User: The target is proteasome activator 28 from Dictyostelium discoideum.

Target sequence: MSKNNSTVIKMDEQVLKYKEDLYEKTVHHLKVTIPKKIAEYQELAKSYGQNSENEQDGQTSKKRKLDSEDYVLMPIEDLIKTNRVIMETHQKFKKAYIELIETFSVIRGWISLNIPRIEDGNNFGVDVQEDIITQITKLEEVYTSLLDGSESYFASRASLVKKILKHKDIEAYRYSLAQVDEKEFTRFSFSYFDLANNYATTYSLIVKNFAKLETPRPTNASNIY

Starting minibinder: MAKYKLTEADKKQIEGRAEYAFSLAKDNGDPKFALNTYKEFFKDSDDPLVKYFIETLEKLVKS

The predicted pose of the binder on its target:
């Protein structure tokens, strides 16, 4: 009878080192990265939502928020330009969404590699690990779906600018452009607040359960609660 | 100042974000957390996007 038919497969040392790397990054994200992001996005949500002060260049001059009447009176040259603030803000959101996805993907990857051997019992801590993985996966899916969100805005705006250039004396197109931009500014304010809250609540869920995420089974496997 | 309208695509996106926010609050043990937090931050807003998000959260909390 030959034991050579039973292949022994063990975890490679490079995979074990990768898991330790993810653990160290996870701890760094929980202690430093995520708390810093929460504070940053809370401040941006408050600052963005404040009335009347739009000081882009460091001067003390105060500019009023543009309204529909401003869009009607604005020279076509200024109206047709891509709003640089909106464009730059969209790029900041894309970066923020990628950073969120990457940060939580590290944590999910560590939890996944920390799931112990499948057994017939003693799975309470494993159920916690899997529940947290599911919540992180949902978070990543939400923000992945938002990565393309700026394309719709630019397409809608370009379409309206094209109509304005073709029908310069139709004020309705200028009012429509004002509405597109107003909707986009509301999306920014909402999105910063939403980022801060999604970071904070997902962080809280992970931290509250970290002991089970790290050690899903007690050292005495016959001690079942 | 003219109000704008939400497209069906806008509504679907807002519903998805509200459903996620509600689910996460519930999993953290406070199913009203998202509703209370967003209402406090955006109180007095008549913006259609904000109103629809909060209305969606209100329905989820009651169901």
């Amino acid at each position: 009878m030959s034991k050579n038919n039973s292949t022994v497969i063990k975890m490679d040392e490079q995979v074990l080192k990768y898991k330790e790397d993810l653990y160290e990054k996870t701890v760094h994200h929980l202690k430093v990265t995520i708390p810093k992001k929460i504070a940053e996005y809370q401040e941006l949500a408050k600052s963005y939502g404040q009335n009347s002060e739009n000081e882009q260049d460091g001067q003390t001059s105060k500019k009023r928020k543009l309204d529909s009447e401003d869009y009607v009176l604005m020279p076509i040259e200024d109206l047709i330009k891509t709003n640089r603030v909106i464009m730059e803000t969209h790029q900041k959101f894309k970066k923020a969404y990628i950073e969120l996805i990457e940060t939580f993907s590290v944590i999910r990857g560590w939890i996944s590699l920390n799931i112990p051997r499948i057994e017939d019992g003693n799975n309470f801590g494993v159920d916690v690990q899997e529940d947290i993985i599911t919540q992180i996966t949902k978070l990543e899916e939400v923000y992945t779906s938002l990565l393309d969100g700026s394309e719709s805005y630019f397409a809608s705006r370009a379409s309206l600018v094209k109509k304005i250039l073709k029908h310069k004396d139709i004020e309705a197109y200028r009012y429509s452009l004002a509405q597109v931009d107003e909707k986009e500014f509301t999306r920014f304010s909402f999105s910063y607040f939403d980022l801060a809250n999604n970071y904070a609540t997902t962080y809280s869920l992970i931290v509250k359960n970290f002991a089970k995420l790290e050690t899903p089974r007690p050292t005495n496997a016959s001690n079942i609660y | 100042m003219a109000k704008y309208k939400l497209t069906e695509a806008d509504k679907k996106q807002i519903e998805g974000r509200a459903e996620y926010a509600f689910s996460l609050a519930k999993d953290n043990g406070d199913p009203k957390f998202a509703l209370n937090t967003y209402k406090e931050f955006f109180k007095d807003s008549d913006d259609p996007l904000v109103k629809y998000f909060i209305e969606t959260l209100e329905k989820l909390v009651k169901s």

All structures and binding outcomes here are computed, and none is measured.

The first trial is A2T+L49Q. Binder Ala2 has no steady contact, while Leu49, in helix 3, rests against target Thr186, Arg187 and Phe190. Where does this variant land relative to the start?

Model: Below it in the predictions, so the start remains the baseline. Thr2 grazes the target. Gln49 keeps target Thr186 and Phe190 and hydrogen-bonds to the Lys183 backbone. A polar amide may suit Phe190 less than leucine does, though neither swap is isolated.

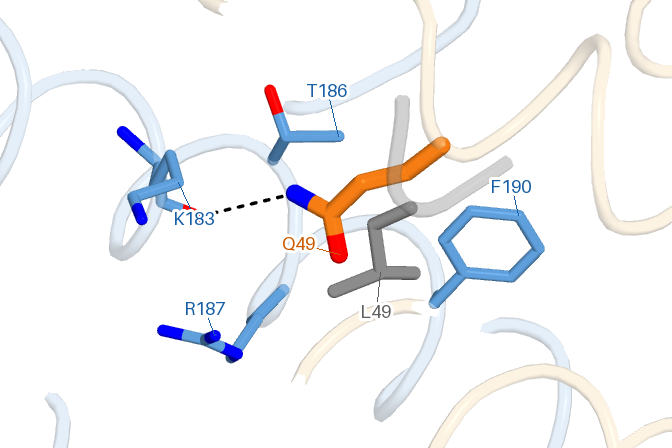
L49Q near target Lys183, Thr186, Arg187 and Phe190, with the old side chain gray, the new one orange and target residues blue. Here and below, any dashes link polar atoms that lie close in one sampled model; only those that persist from model to model count as bonds in the text.

User: In binder helix 2, Thr37 touches target Phe193, while Tyr38 touches Phe190 and Phe193 and hydrogen-bonds to Asp194. Is T37F+Y38M a better binder than the baseline?

Model: No, it is predicted to be poorer. Phe37 adds target Gln42 and Asn197, and Met38 keeps both phenylalanines but loses the hydrogen bond. Binder Phe41 also leaves Phe193, so the new ring may crowd its neighbors.

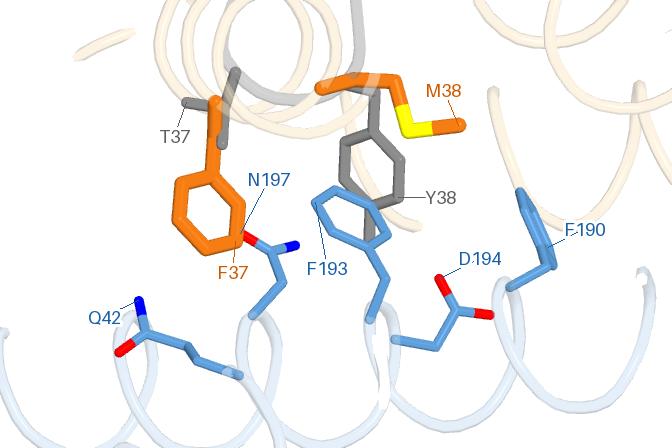
T37F+Y38M with target Gln42, Phe190, Phe193, Asp194 and Asn197.

User: Binder Arg17, in helix 1, lies against target Phe190, hydrogen-bonds to Ser191 and forms a salt bridge with Asp194. Rate R17H as positive, negative or null for affinity.

Model: Negative, most likely, as modelled. His17 still touches Phe190 and hydrogen-bonds to Asp194, but the salt bridge and Ser191 bond disappear. Histidine probably lacks the reach and steady charge this site favors.

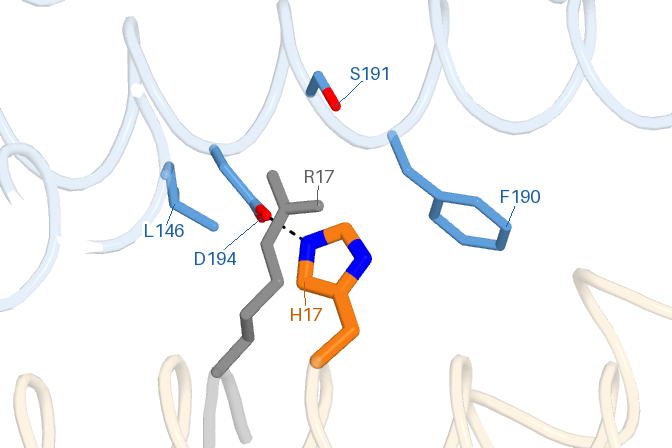
R17H with target Leu146, Phe190, Ser191 and Asp194.

User: Q13Y+Y38K changes binder Tyr38 again, along with Gln13 in helix 1, which hydrogen-bonds to target Arg187. Good idea or bad idea?

Model: Bad idea; predicted binding drops. Tyr13 leans on target Leu146 and Arg187, and Lys38 retains only Phe193. Both positions lose hydrogen bonds, and either could be responsible.

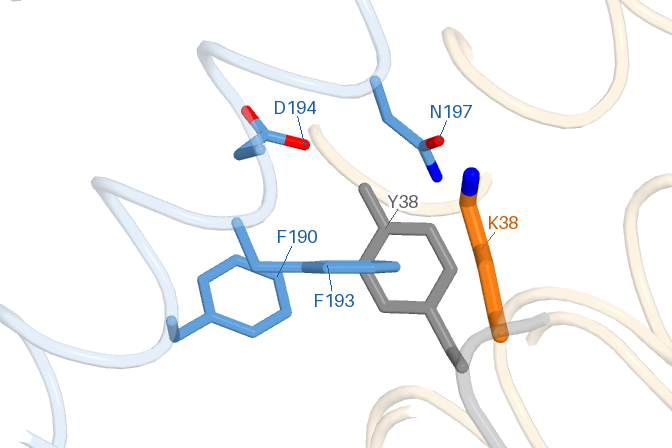
Y38K with target Phe190, Phe193, Asp194 and Asn197.

User: Binder Asn28, in helix 1, touches target Leu205 and hydrogen-bonds to the backbone of Thr201 and Leu205. Does the design bind better with N28I?

Model: No, it is expected to bind worse. Ile28 finds no steady contact. Its side chain cannot hydrogen-bond, which probably loosens this end of the helix.

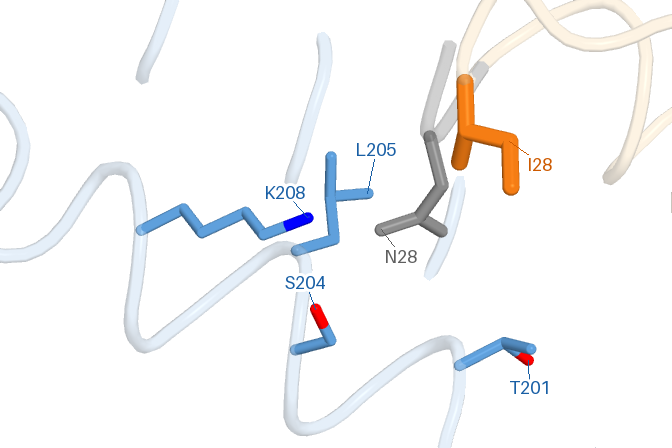
N28I with target Thr201, Ser204, Leu205 and Lys208.

User: Q13L+L24Q replaces two residues of binder helix 1: Gln13, bonded to target Arg187, and Leu24, touching target Thr201. Where does it land?

Model: Far below the baseline in predicted binding. The binder has no reliable placement on the target, so contacts cannot explain the drop.

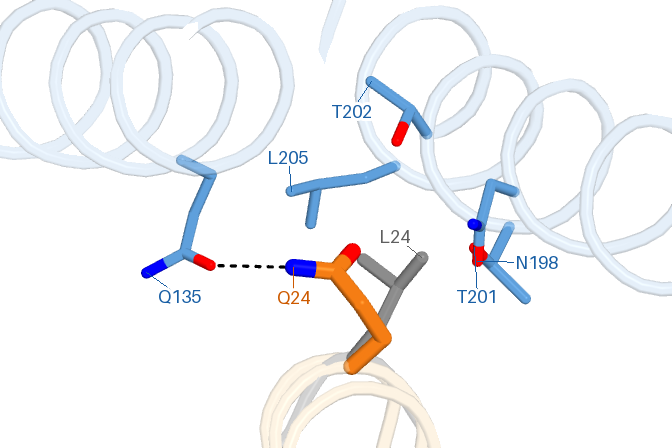
L24Q with target Gln135, Asn198, Thr201, Thr202 and Leu205.

User: Binder Gly16, in helix 1, has no steady partner, and Thr37 touches target Phe193. Is G16M+T37I a better binder?

Model: Yes, it is predicted to be far better and becomes the baseline. Met16 reaches target Val142, Ser145 and Leu146, while Ile37 covers Phe193 and Asn197. Burying more nonpolar surface is the likely benefit, and replacing glycine may steady the helix. Each swap's share is unknown.

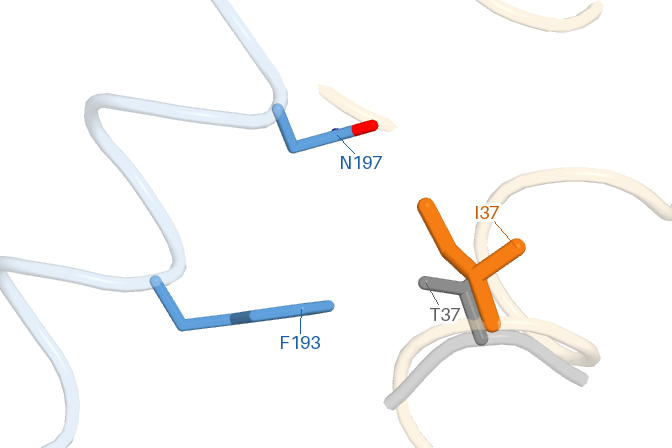
T37I with target Phe193 and Asn197.

User: Binder Arg17 now contacts target Tyr97 and Leu146 as well as Phe190, Ser191 and Asp194. Binder Asp47, in a loop, hydrogen-bonds to target Thr186. How does R17M+D47S rate for affinity?

Model: Strongly negative, the predictions suggest. Met17 touches Phe190 and Asp194 without polar bonds, and Ser47 only brushes Thr186. Binder Met16 also loses its three partners. Removing the charge at 17 may unseat the helix, though Ser47 could contribute.

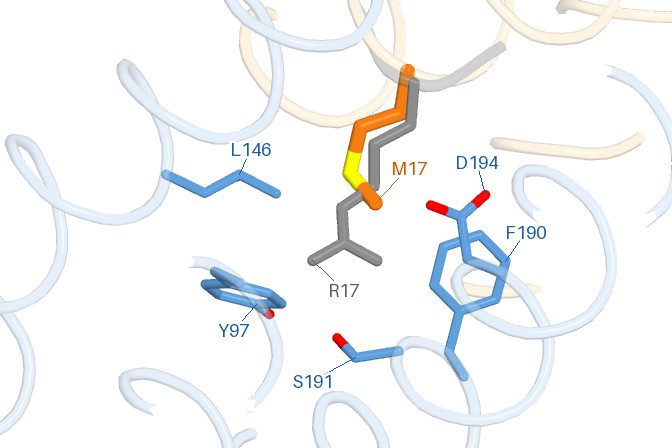
R17M with target Tyr97, Leu146, Phe190, Ser191 and Asp194.

User: R17N+F42Y changes that same arginine and binder Phe42, which sits in helix 2 against target Phe190 and Phe193. Good idea or bad?

Model: Bad idea; computed binding falls sharply. Tyr42 keeps both rings and adds hydrogen bonds to target Ser189, but Asn17 scarcely reaches Asp194, and binder Gln13 loses its bond to target Arg187. Losing arginine's network plausibly outweighs any gain at 42.

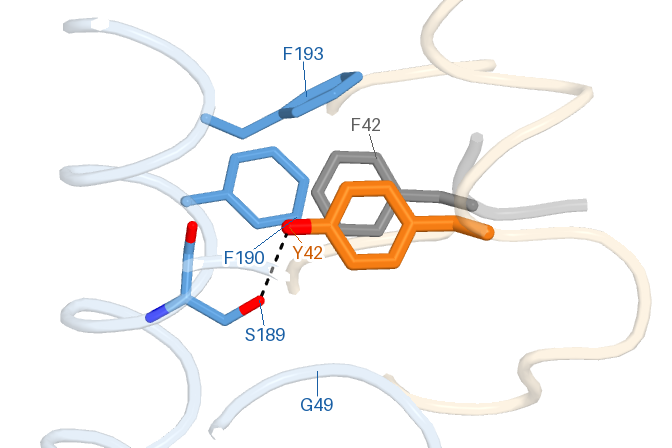
F42Y with target Gly49, Ser189, Phe190 and Phe193.

User: Binder Leu24 now touches target Gln135, Thr201 and Thr202. Binder Tyr38 meets target Phe190 and Phe193 and hydrogen-bonds to Asp194 and Asn197. Does L24P+Y38R improve binding?

Model: No, it is predicted to be far worse. Pro24 keeps only Thr201, while Arg38 touches Phe193 and forms a salt bridge with Asp194. Proline may distort helix 1, consistent with binder Tyr20 and Asn28 losing contacts, but its effect is not isolated.

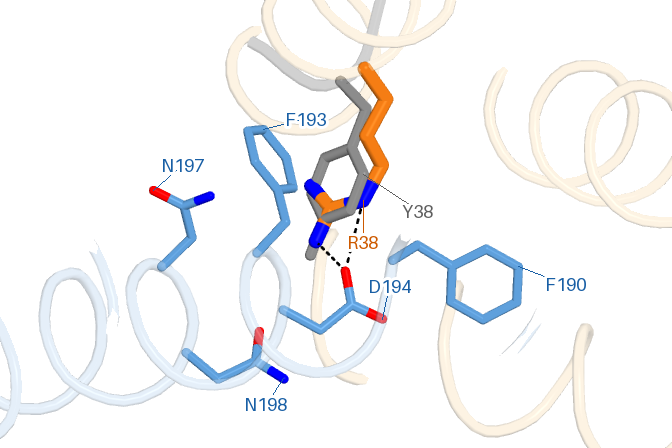
Y38R with target Phe190, Phe193, Asp194, Asn197 and Asn198.

User: Binder Gln13 touches target Leu146 and hydrogen-bonds to Arg187. Binder Phe33, in helix 2, skims target Asn197 and Thr201. Where does Q13E+F33Y land?

Model: Above the baseline in the predictions, so both swaps carry forward. Glu13 keeps Leu146 and forms a salt bridge with Arg187, while Tyr33 remains a glancing contact. The charge pair is the likelier explanation, although the swaps come together.

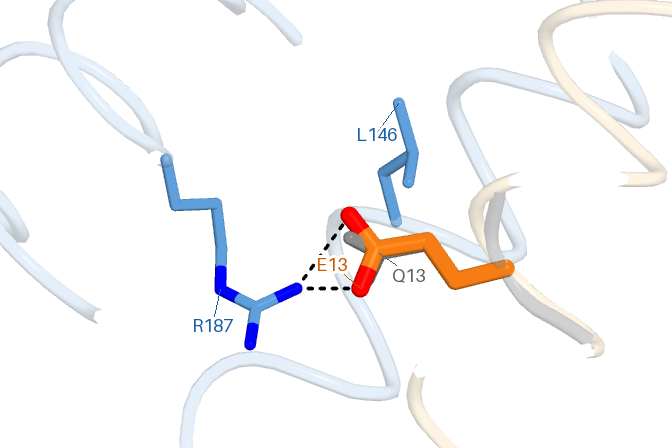
Q13E with target Leu146 and Arg187.

User: Binder Arg17 still engages target Leu146, Phe190, Ser191 and Asp194. Is the R17Q version a better binder?

Model: No, it is modelled as far poorer. Gln17 merely grazes target Arg187, and binder Glu13 and Met16 lose packing too. This lone swap suggests that arginine's length and charge hold the surrounding helix against the target.

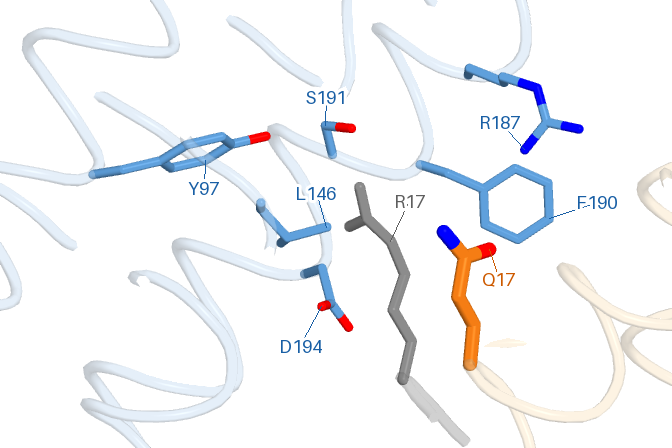
R17Q with target Tyr97, Leu146, Arg187, Phe190, Ser191 and Asp194.

User: Binder Tyr20, in helix 1, touches target Gln135, Lys138, Leu139, Val142 and Asn198, and hydrogen-bonds to the Gln135 backbone. Rate Y20I for affinity.

Model: Slightly positive, by prediction, and it becomes the baseline. Ile20 keeps only Lys138, Leu139 and Val142, while the backbone of binder Ser23 gains a bond to Gln135. A compact nonpolar side chain may fit this patch a little better.

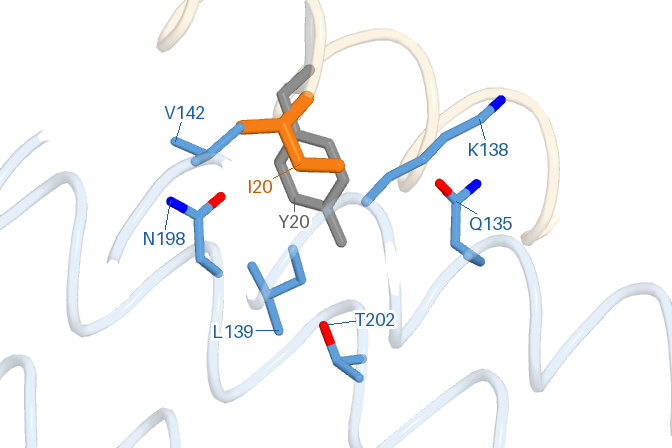
Y20I with target Gln135, Lys138, Leu139, Val142, Asn198 and Thr202.

User: Binder Tyr38 still lies against target Phe190 and Phe193 and bonds to Asp194 and Asn197. Y38K alone: good idea or bad?

Model: Neither, really. Predicted binding holds steady, and the baseline keeps tyrosine. Lys38 touches Phe193 and forms a salt bridge with Asp194, which may offset the lost contacts. That bridge is absent in Q13Y+Y38K, so the earlier drop could reflect Tyr13 or the different baseline.

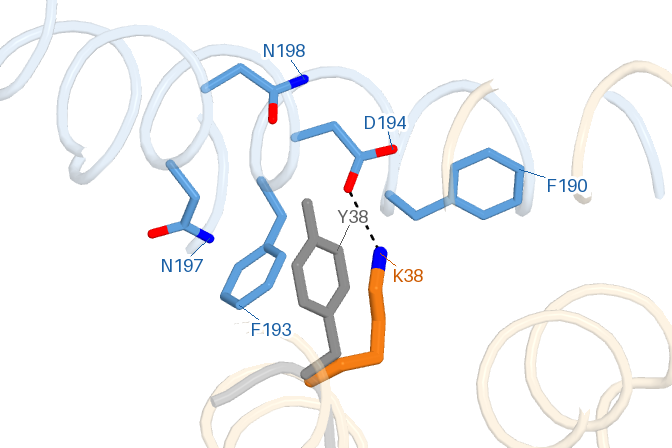
Y38K with target Phe190, Phe193, Asp194, Asn197 and Asn198.

User: Which design comes out best overall?

Model: The one carrying Q13E+G16M+Y20I+F33Y+T37I. It has a confidently modelled interface and is predicted to bind far better than the start.

Final sequence: MAKYKLTEADKKEIEMRAEIAFSLAKDNGDPKYALNIYKEFFKDSDDPLVKYFIETLEKLVKS

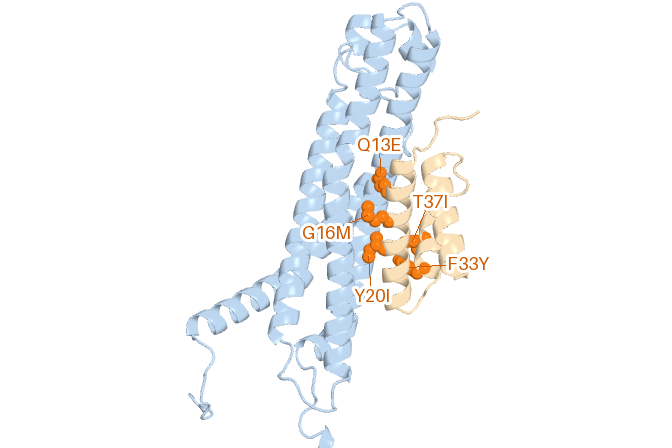
The final complex, with the target pale blue, the binder pale orange and side chains that differ from the start as orange spheres.

User: What does this target want from a binder?

Model: Along binder helix 1, the predictions favor arginine at 17 for target Asp194 and Ser191, and asparagine at 28 for the target backbone at Thr201 and Leu205. Isoleucine at 20 is slightly preferred to tyrosine against target Leu139 and Val142. Paired swaps also support glutamate at 13 opposite target Arg187 and methionine at 16 over Val142.

In helices 2 and 3, the favored design covers target Phe190 and Phe193 with nonpolar and aromatic side chains at binder positions 37, 38, 41, 42, 49 and 53. Position 38 also tolerates lysine when it pairs with target Asp194.

The predictions argue against shortening or neutralizing binder Arg17 and against making Asn28 nonpolar. Less certainly, since these come paired with other swaps, they disfavor proline or glutamine at 24, phenylalanine at 37 and glutamine at 49.